# An antibody Fv against the tyrosine-centred face of SdhE

A helical tyrosine, flanked by lysines and an arginine, sat at the centre of the site that this antibody Fv covered on the bacterial FAD assembly factor SdhE. All structures here were computer models, and every effect on binding was predicted from them rather than measured.

Target sequence: MNNLIKKLQYRSNHRGTKEMDLLIGGFATENLKKMTLEELKEFEILLNFTDKELSSWLVDNKKNNDLENFSISNKIKEFKLKF

Starting design: VH: EVQLVESGGGLVQPGGSLRLSCAASGFTNNEYYDNWVRQAPGKGLEWVGEIGEQNGNVTTHYAESVKGRFTISRDDSKNSLYLQMNSLKTEDTAVYYCARVEIIENEDGSYTIRMGPWGQGTTVTVSS VL: DIVMTQTPLSLSVTPGQPASISCKSSQSVQFDPDDIYLNWVLQKPGQSPQRLIYENSNRASGVPDRFSGSGSGTDFTLKISRVEAEDVGVYYCMQFYWRPTFGQGTKLEIK

The predicted pose of the binder on its target:
Amino acid sequence: MNNLIKKLQYRSNHRGTKEMDLLIGGFATENLKKMTLEELKEFEILLNFTDKELSSWLVDNKKNNDLENFSISNKIKEFKLKF
Amino acid sequence: EVQLVESGGGLVQPGGSLRLSCAASGFTNNEYYDNWVRQAPGKGLEWVGEIGEQNGNVTTHYAESVKGRFTISRDDSKNSLYLQMNSLKTEDTAVYYCARVEIIENEDGSYTIRMGPWGQGTTVTVSS
Amino acid sequence: DIVMTQTPLSLSVTPGQPASISCKSSQSVQFDPDDIYLNWVLQKPGQSPQRLIYENSNRASGVPDRFSGSGSGTDFTLKISRVEAEDVGVYYCMQFYWRPTFGQGTKLEIK
Repeated sequence: MNNLIKKLQYRSNHRGTKEMDLLIGGFATENLKKMTLEELKEFEILLNFTDKELSSWLVDNKKNNDLENFSISNKIKEFKLKF
Repeated sequence: EVQLVESGGGLVQPGGSLRLSCAASGFTNNEYYDNWVRQAPGKGLEWVGEIGEQNGNVTTHYAESVKGRFTISRDDSKNSLYLQMNSLKTEDTAVYYCARVEIIENEDGSYTIRMGPWGQGTTVTVSS
Repeated sequence: DIVMTQTPLSLSVTPGQPASISCKSSQSVQFDPDDIYLNWVLQKPGQSPQRLIYENSNRASGVPDRFSGSGSGTDFTLKISRVEAEDVGVYYCMQFYWRPTFGQGTKLEIK
């Protein structure tokens, strides 16, 4: 479990904009240690989406069926609301 | 075992353009992020930008001082990193280094994330 | 953005004597006790930067054991137990937890 967390934290903090670094990296900082292995694997897949796709979904509030289907999707949206 | 070699530096006038290359040699199975770092004469190290790839999707990130003027790209078929510099200013005068952050899976399944190797640098001089 | 502050900026040491360099970050650069995104980099005169210490306390390949790194949170230290003539150069701390940033550098000279 912890083996994947270190890699995912780094990837989360190294996005293509400061905004995405803070949003995705901040979410990872607060949540990665609380995730189950299944949730970590979902988060890894989510991190493979582009900043454009993630920003459209999280900042512009546009629907994305693929991103909505992860069990952690609502947690990310709730974190974004605190931002 | 990866070695990085920069090239393409030279003298250019303000407003001009220059393209730097960083050739990687050696092999790695590790994931990595490549970085450009520069050093103005008599000054310290300044990060310029980074490039990473996630599932075929490239991400780039730039220091504010170069955003909009510099573009980082990578060509995996040539194992090469590039820095396209446009609208050059005298304050862009520096030695430019490439450096790699490696995400290393250790034998026990843990990860080590470290910056290095570094290249030898290539000099860019922007002056009239 | 995380500001890295080094002290001293210049250090003159008699060979065989210890040296200590402080690096302070404006925010935490660690995810947990074992995930510290703090490197020390050495640039010898006329050379490119080279990795000295990674993850705060691990010596890079070929680095003598007289070099050690320690610290946590926002306060980090590089120590050289016995300075040798080959140690001259500029020492930088840097973080890459977020966008990479470097300290100002500490120039080590032999007295």

HC and LC mark the antibody's heavy and light chains, and residues without a prefix belong to the target. Numbering is sequential along each chain.

At the start, HC Tyr33, HC Val101, HC Ile103, HC Ile113, LC Tyr37 and LC Phe96 surrounded the central tyrosine, Tyr10. CDR-L1 reached Lys6 and Lys33, while CDR-L3 lay beside the target loop running from His14 to Thr17. This design was the first running best.

## The Lys33 edge and CDR-L3

The first mutant, LC Phe31→Tyr, left predicted affinity essentially unchanged. The phenylalanine had rested against Ile5, Gln9, Leu32 and Lys33. Tyrosine took much the same seat, exchanging Leu32 for Thr29 and hydrogen bonding to the Lys33 backbone. That bond may only have repaid the cost of taking a hydroxyl out of water. The edit was not kept.

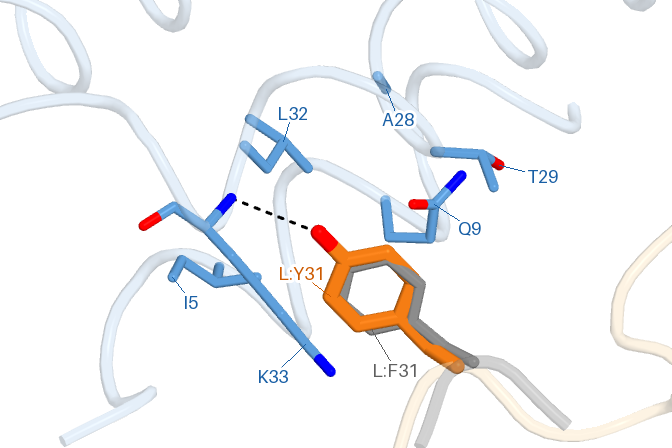
LC Phe31→Tyr beside Ile5, Gln9, Thr29 and Lys33, with the old side chain gray, the new one orange and target residues blue. Each close-up shows one of several predicted models, with close polar atoms joined by dashes; some don't hold up in repeat predictions, and the text doesn't count them.

Combining HC Tyr111→Trp, LC Phe31→Tyr and LC Arg99→Ala also made no appreciable difference to predicted affinity. The tryptophan retained the contacts with Asn3, Lys7 and Lys6, adding packing on Lys6 and a hydrogen bond to the Asn3 backbone. LC Tyr31 behaved as before, and the alanine removed a positive charge from beside Lys18. Gains and costs may have cancelled, and the starting design stayed in place.

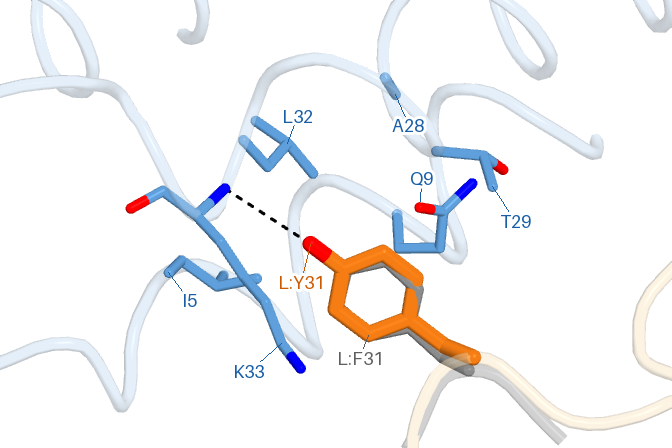
LC Phe31→Tyr in the triple mutant, with Ile5, Gln9, Thr29, Leu32 and Lys33.

With HC Ile103→Ala and LC Tyr97→Lys, predicted affinity decreased. Alanine no longer reached Lys7 or Tyr10. The lysine preserved the main-chain hydrogen bond to Asn13 but lost the tyrosine's packing on Gln9 and its bond to Thr29. Both edits removed packing, so either could have been responsible, and both were dropped.

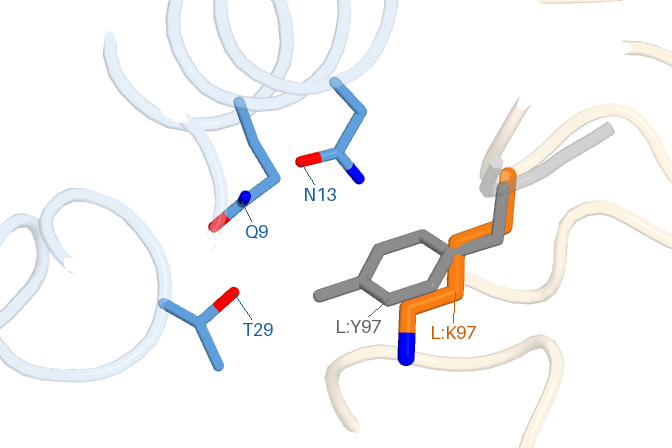
LC Tyr97→Lys near Gln9, Asn13 and Thr29.

LC Arg99→Tyr decreased predicted affinity relative to the starting design. Arginine had lain against Lys18 despite their like charges, whereas tyrosine only grazed His14 and Lys18. HC His61 also lost contact with Gly16. Perhaps a rigid ring fitted poorly enough to outweigh the relief of repulsion, though the contacts gave no firm explanation.

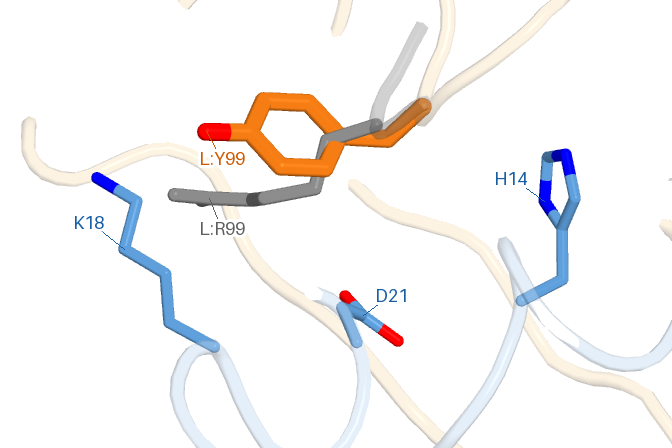
LC Arg99→Tyr with His14, Lys18 and Asp21.

Predicted affinity held level for HC Gly109→Ala, LC Asp32→Ser and LC Arg99→Asp, which were not retained. HC Ala109 kept the main-chain bond to Asn3, while the serine gave up a salt bridge to Lys33. LC Asp99 did not pair with Lys18 and instead sat near Asp21, apparently trading one repulsion for another.

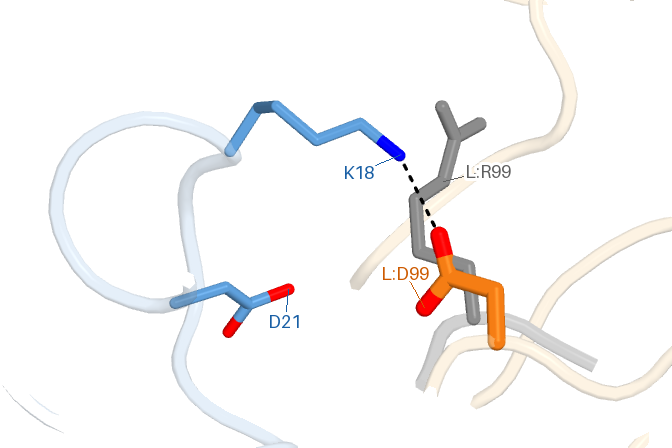
LC Arg99→Asp beside Lys18 and Asp21.

## Around Lys6, Tyr10 and Lys18

The pair LC Asp35→Lys and LC Tyr37→His brought a large decrease in predicted affinity and was discarded. The aspartate had formed a salt bridge with Lys6, and its replacement set a positive charge against that same lysine. Histidine lost the packing on Tyr10 and merely brushed Lys6. Repulsion and a less enclosed Tyr10 were both plausible causes, which this mutant could not separate.

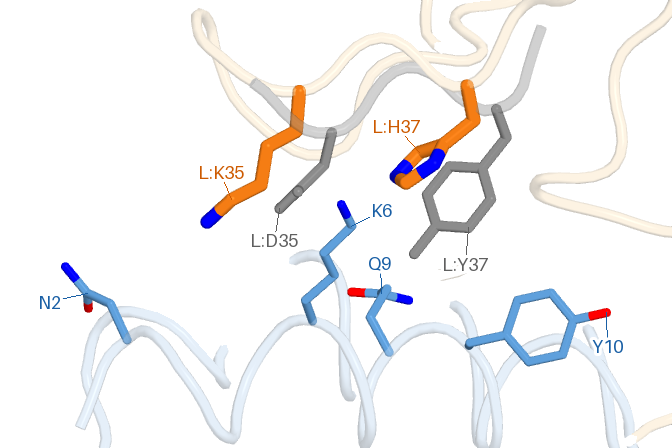
LC Asp35→Lys and LC Tyr37→His with Asn2, Lys6, Gln9 and Tyr10.

On its own, LC Arg99→Ala increased predicted affinity, and this mutant became the running best. The like-charge contact with Lys18 disappeared, leaving only a glancing approach to His14. Elsewhere HC Thr59 met Arg15, and HC Glu31 lost its salt bridge to Lys7. A small neutral side chain probably suited a spot bordered by both Lys18 and Asp21, avoiding either charge as well as tyrosine's bulk. In the earlier triple mutant, the accompanying edits had presumably masked this benefit.

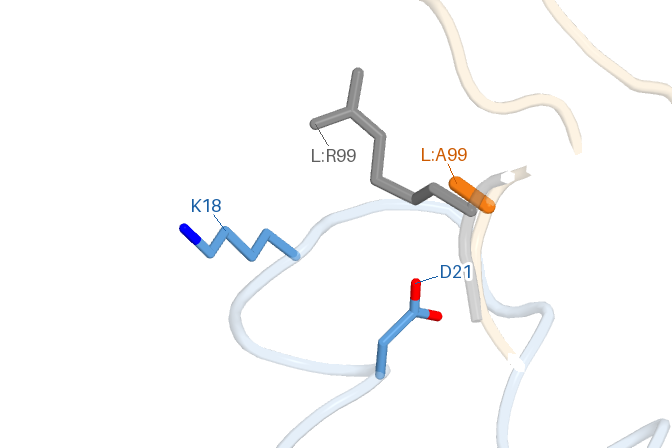
LC Arg99→Ala next to Lys18 and Asp21.

On that background, HC Glu50→Asp, LC Tyr37→Ile and LC Phe96→Gln decreased predicted affinity sharply. The shorter acid lost glutamate's hydrogen bond and packing with His14. Both light-chain edits took aromatic rings away from Tyr10, although LC Gln96 still bonded to His14 through its main chain. Stripping partners from two neighbouring target rings probably explained the size of the loss, and none of the edits was kept.

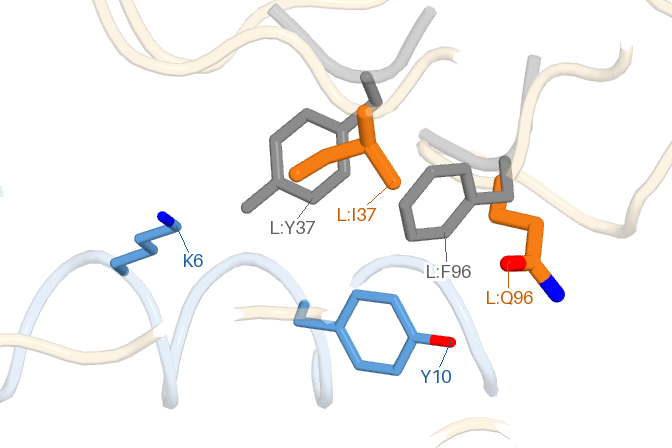
LC Phe96→Gln and LC Tyr37→Ile with Lys6 and Tyr10.

LC Asp35→Glu roughly matched the running best in predicted affinity and was set aside. Glutamate still lay against Lys6, but the salt bridge was gone, as was the packing of LC Tyr37 on Tyr10. Neither contact therefore seemed indispensable, which suggested that the earlier mutant with lysine here had suffered from more than a missing bridge.

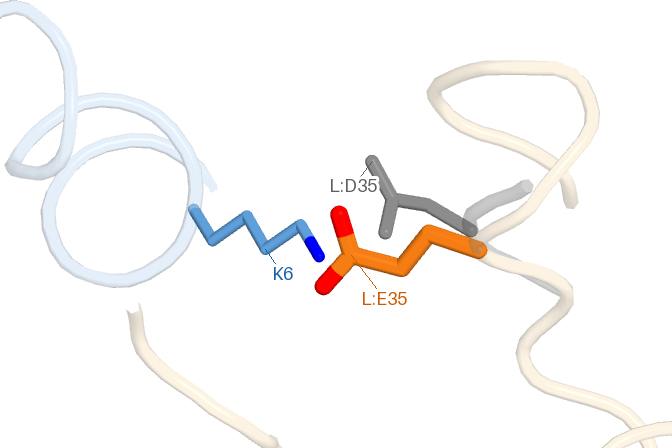
LC Asp35→Glu beside Lys6.

## The light-chain aromatics and heavy-chain rim

Together, LC Phe31→Tyr, LC Tyr37→Phe and LC Trp98→Tyr increased predicted affinity, and all three entered the running best. LC Tyr31 again exchanged Leu32 for Thr29, and LC Phe37 held Tyr10 without needing a hydroxyl. LC Tyr98 kept Asn13 and Asp21 while touching Leu22 in place of Gly25. The salt bridge from HC Glu31 to Lys7 also returned. Every position stayed aromatic, so a finer fit was a reasonable inference. The LC Tyr31 edit had been neutral alone, and neither of the others was isolated.

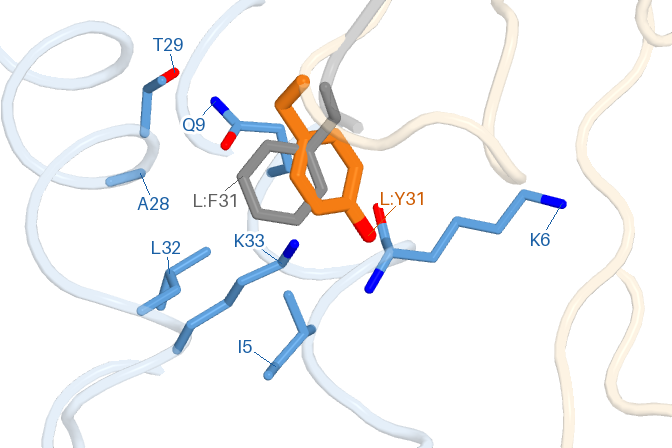
LC Phe31→Tyr among Ile5, Lys6, Gln9, Thr29 and Lys33.

A decrease in predicted affinity followed HC Glu50→Asp, HC Thr59→Tyr and LC Tyr31→Asn. Aspartate again fell short of holding His14. The asparagine hydrogen bonded to Gln9 and Lys33 but surrendered the ring's packing on Ile5 and Thr29, while HC Tyr59 added a bond to Arg15 and contact with Asp51. The new polar contacts apparently did not cover the losses, and the running best stood.

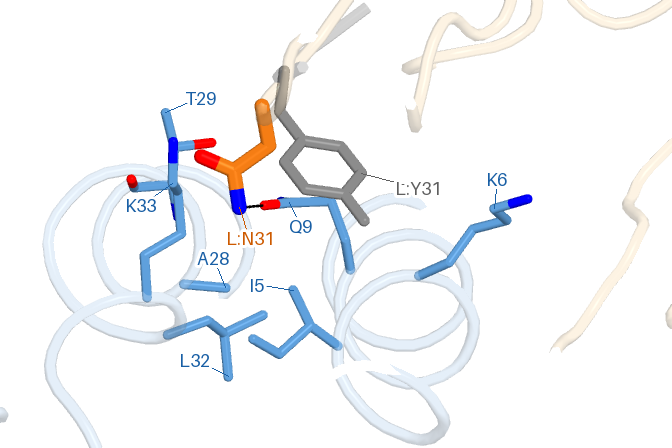
LC Tyr31→Asn with Ile5, Gln9, Thr29 and Lys33.

HC Ser110→Gln had little effect on predicted affinity and was not carried forward. Serine had scarcely reached Asn3, whereas glutamine settled against it. Extra contact between flexible polar groups at the rim was probably worth little.

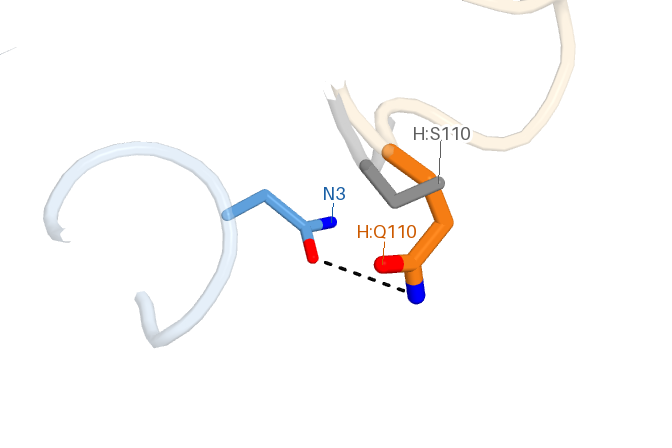
HC Ser110→Gln next to Asn3.

The mutant carrying HC Asn57→His and LC Tyr97→His showed decreased predicted affinity and was dropped. HC His57 preserved the bond to the Asn48 backbone and the contact with Thr50. LC His97 kept its main-chain bonds to Asn13 and His14, but replaced the bond to Thr29 with another to Asn13. Meanwhile HC Thr59 and HC His61 lost contacts with Arg15, so the cost could have come from either chain.

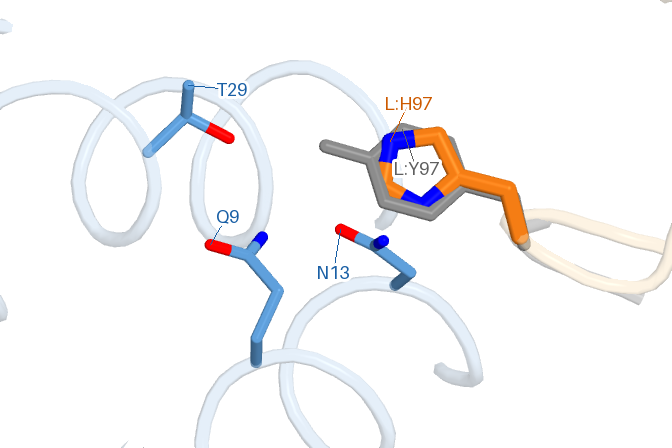
LC Tyr97→His with Gln9, Asn13 and Thr29.

After HC Gln54→Ser, predicted affinity stayed about where it was, and the glutamine was retained. Packing against Arg11 gave way to hydrogen bonds with Arg11 and Asn48, seemingly an even exchange.

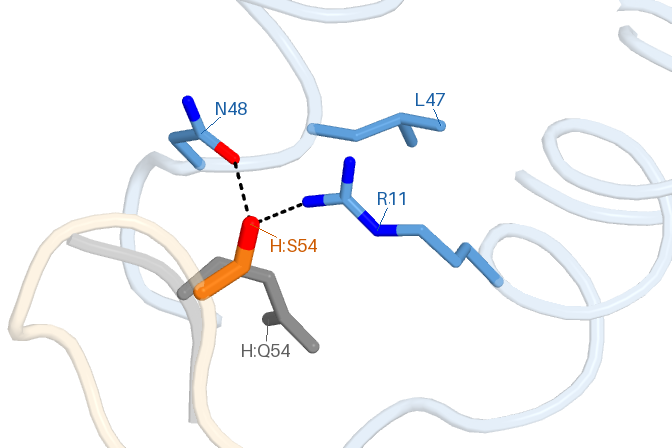
HC Gln54→Ser near Arg11, Leu47 and Asn48.

## The N-terminal helix and its surroundings

Introducing HC Tyr111→Leu with LC Pro100→Met increased predicted affinity and gave a new running best. Leucine kept Asn3 and the main-chain bond to Lys6, while its packing shifted from Lys7 to Lys6. Proline had only skimmed His14, and methionine made no lasting target contact. LC Tyr31 gained a bond to Asn2, but HC Glu31 parted from Lys7, HC Asn57 from Thr50 and HC Ile103 from Tyr10. These contacts did not clearly explain the gain, and neither edit was tested alone.

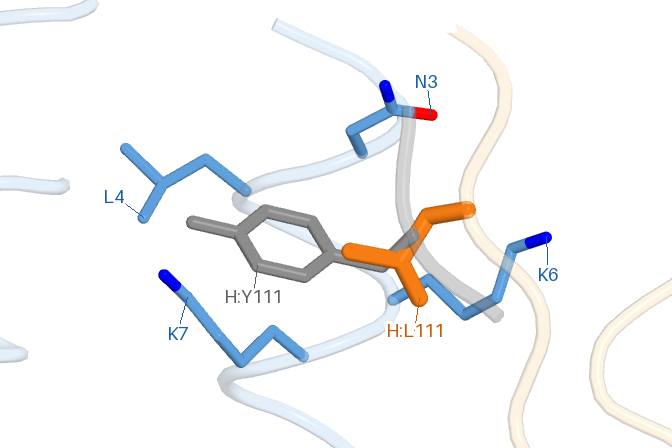
HC Tyr111→Leu with Asn3, Leu4, Lys6 and Lys7.

For HC Glu31→Arg with LC Tyr98→Asp, predicted affinity decreased steeply. The glutamate had been paired with Arg11, and arginine abandoned that salt bridge for contact with Tyr10. LC Asp98 lost the ring's packing on Asn13 and Asp21 and turned up beside Asn2, suggesting a shifted pose. Repulsion from Arg11, Asp21 or both may have driven the move, and neither edit was kept.

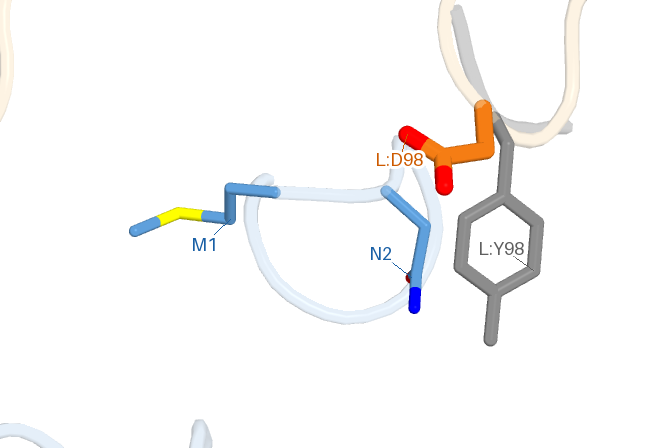
LC Tyr98→Asp near Met1 and Asn2, with the old binder laid onto the new pose.

## The whole interface

The best design overall carried HC Tyr111→Leu, LC Phe31→Tyr, LC Tyr37→Phe, LC Trp98→Tyr, LC Arg99→Ala and LC Pro100→Met. Its predicted affinity was far above that of the start, and its interface was modelled with confidence.

Final design: VH: EVQLVESGGGLVQPGGSLRLSCAASGFTNNEYYDNWVRQAPGKGLEWVGEIGEQNGNVTTHYAESVKGRFTISRDDSKNSLYLQMNSLKTEDTAVYYCARVEIIENEDGSLTIRMGPWGQGTTVTVSS VL: DIVMTQTPLSLSVTPGQPASISCKSSQSVQYDPDDIFLNWVLQKPGQSPQRLIYENSNRASGVPDRFSGSGSGTDFTLKISRVEAEDVGVYYCMQFYYAMTFGQGTKLEIK

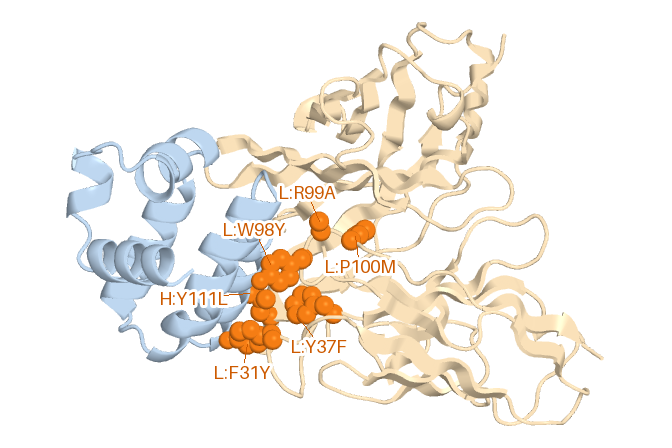
The final complex, with the target pale blue, the binder pale orange and side chains that differ from the start as orange spheres.

The predictions favored a hydrophobic enclosure for Tyr10, supplied in the end by HC Tyr33, HC Val101, HC Ile113 and LC Phe37, with HC Ile103 and HC Leu111 against the neighbouring lysines. They also favored aromatic rings at LC 31, LC 96, LC 97 and LC 98, a glutamate at HC 50 long enough to reach His14, and acids at LC 35 and HC 31 facing Lys6 and Arg11. Most of these preferences rested on combined edits. The cleanest single result was for a small, uncharged residue at LC 99, beside Lys18 and Asp21.

The predicted liabilities were like charges facing each other, a bulky ring at LC 99, and combinations that replaced the light-chain aromatics with smaller or more polar residues. Extra hydrogen bonds or contacts at the rim, as at HC 54 and HC 110, left predicted affinity about the same.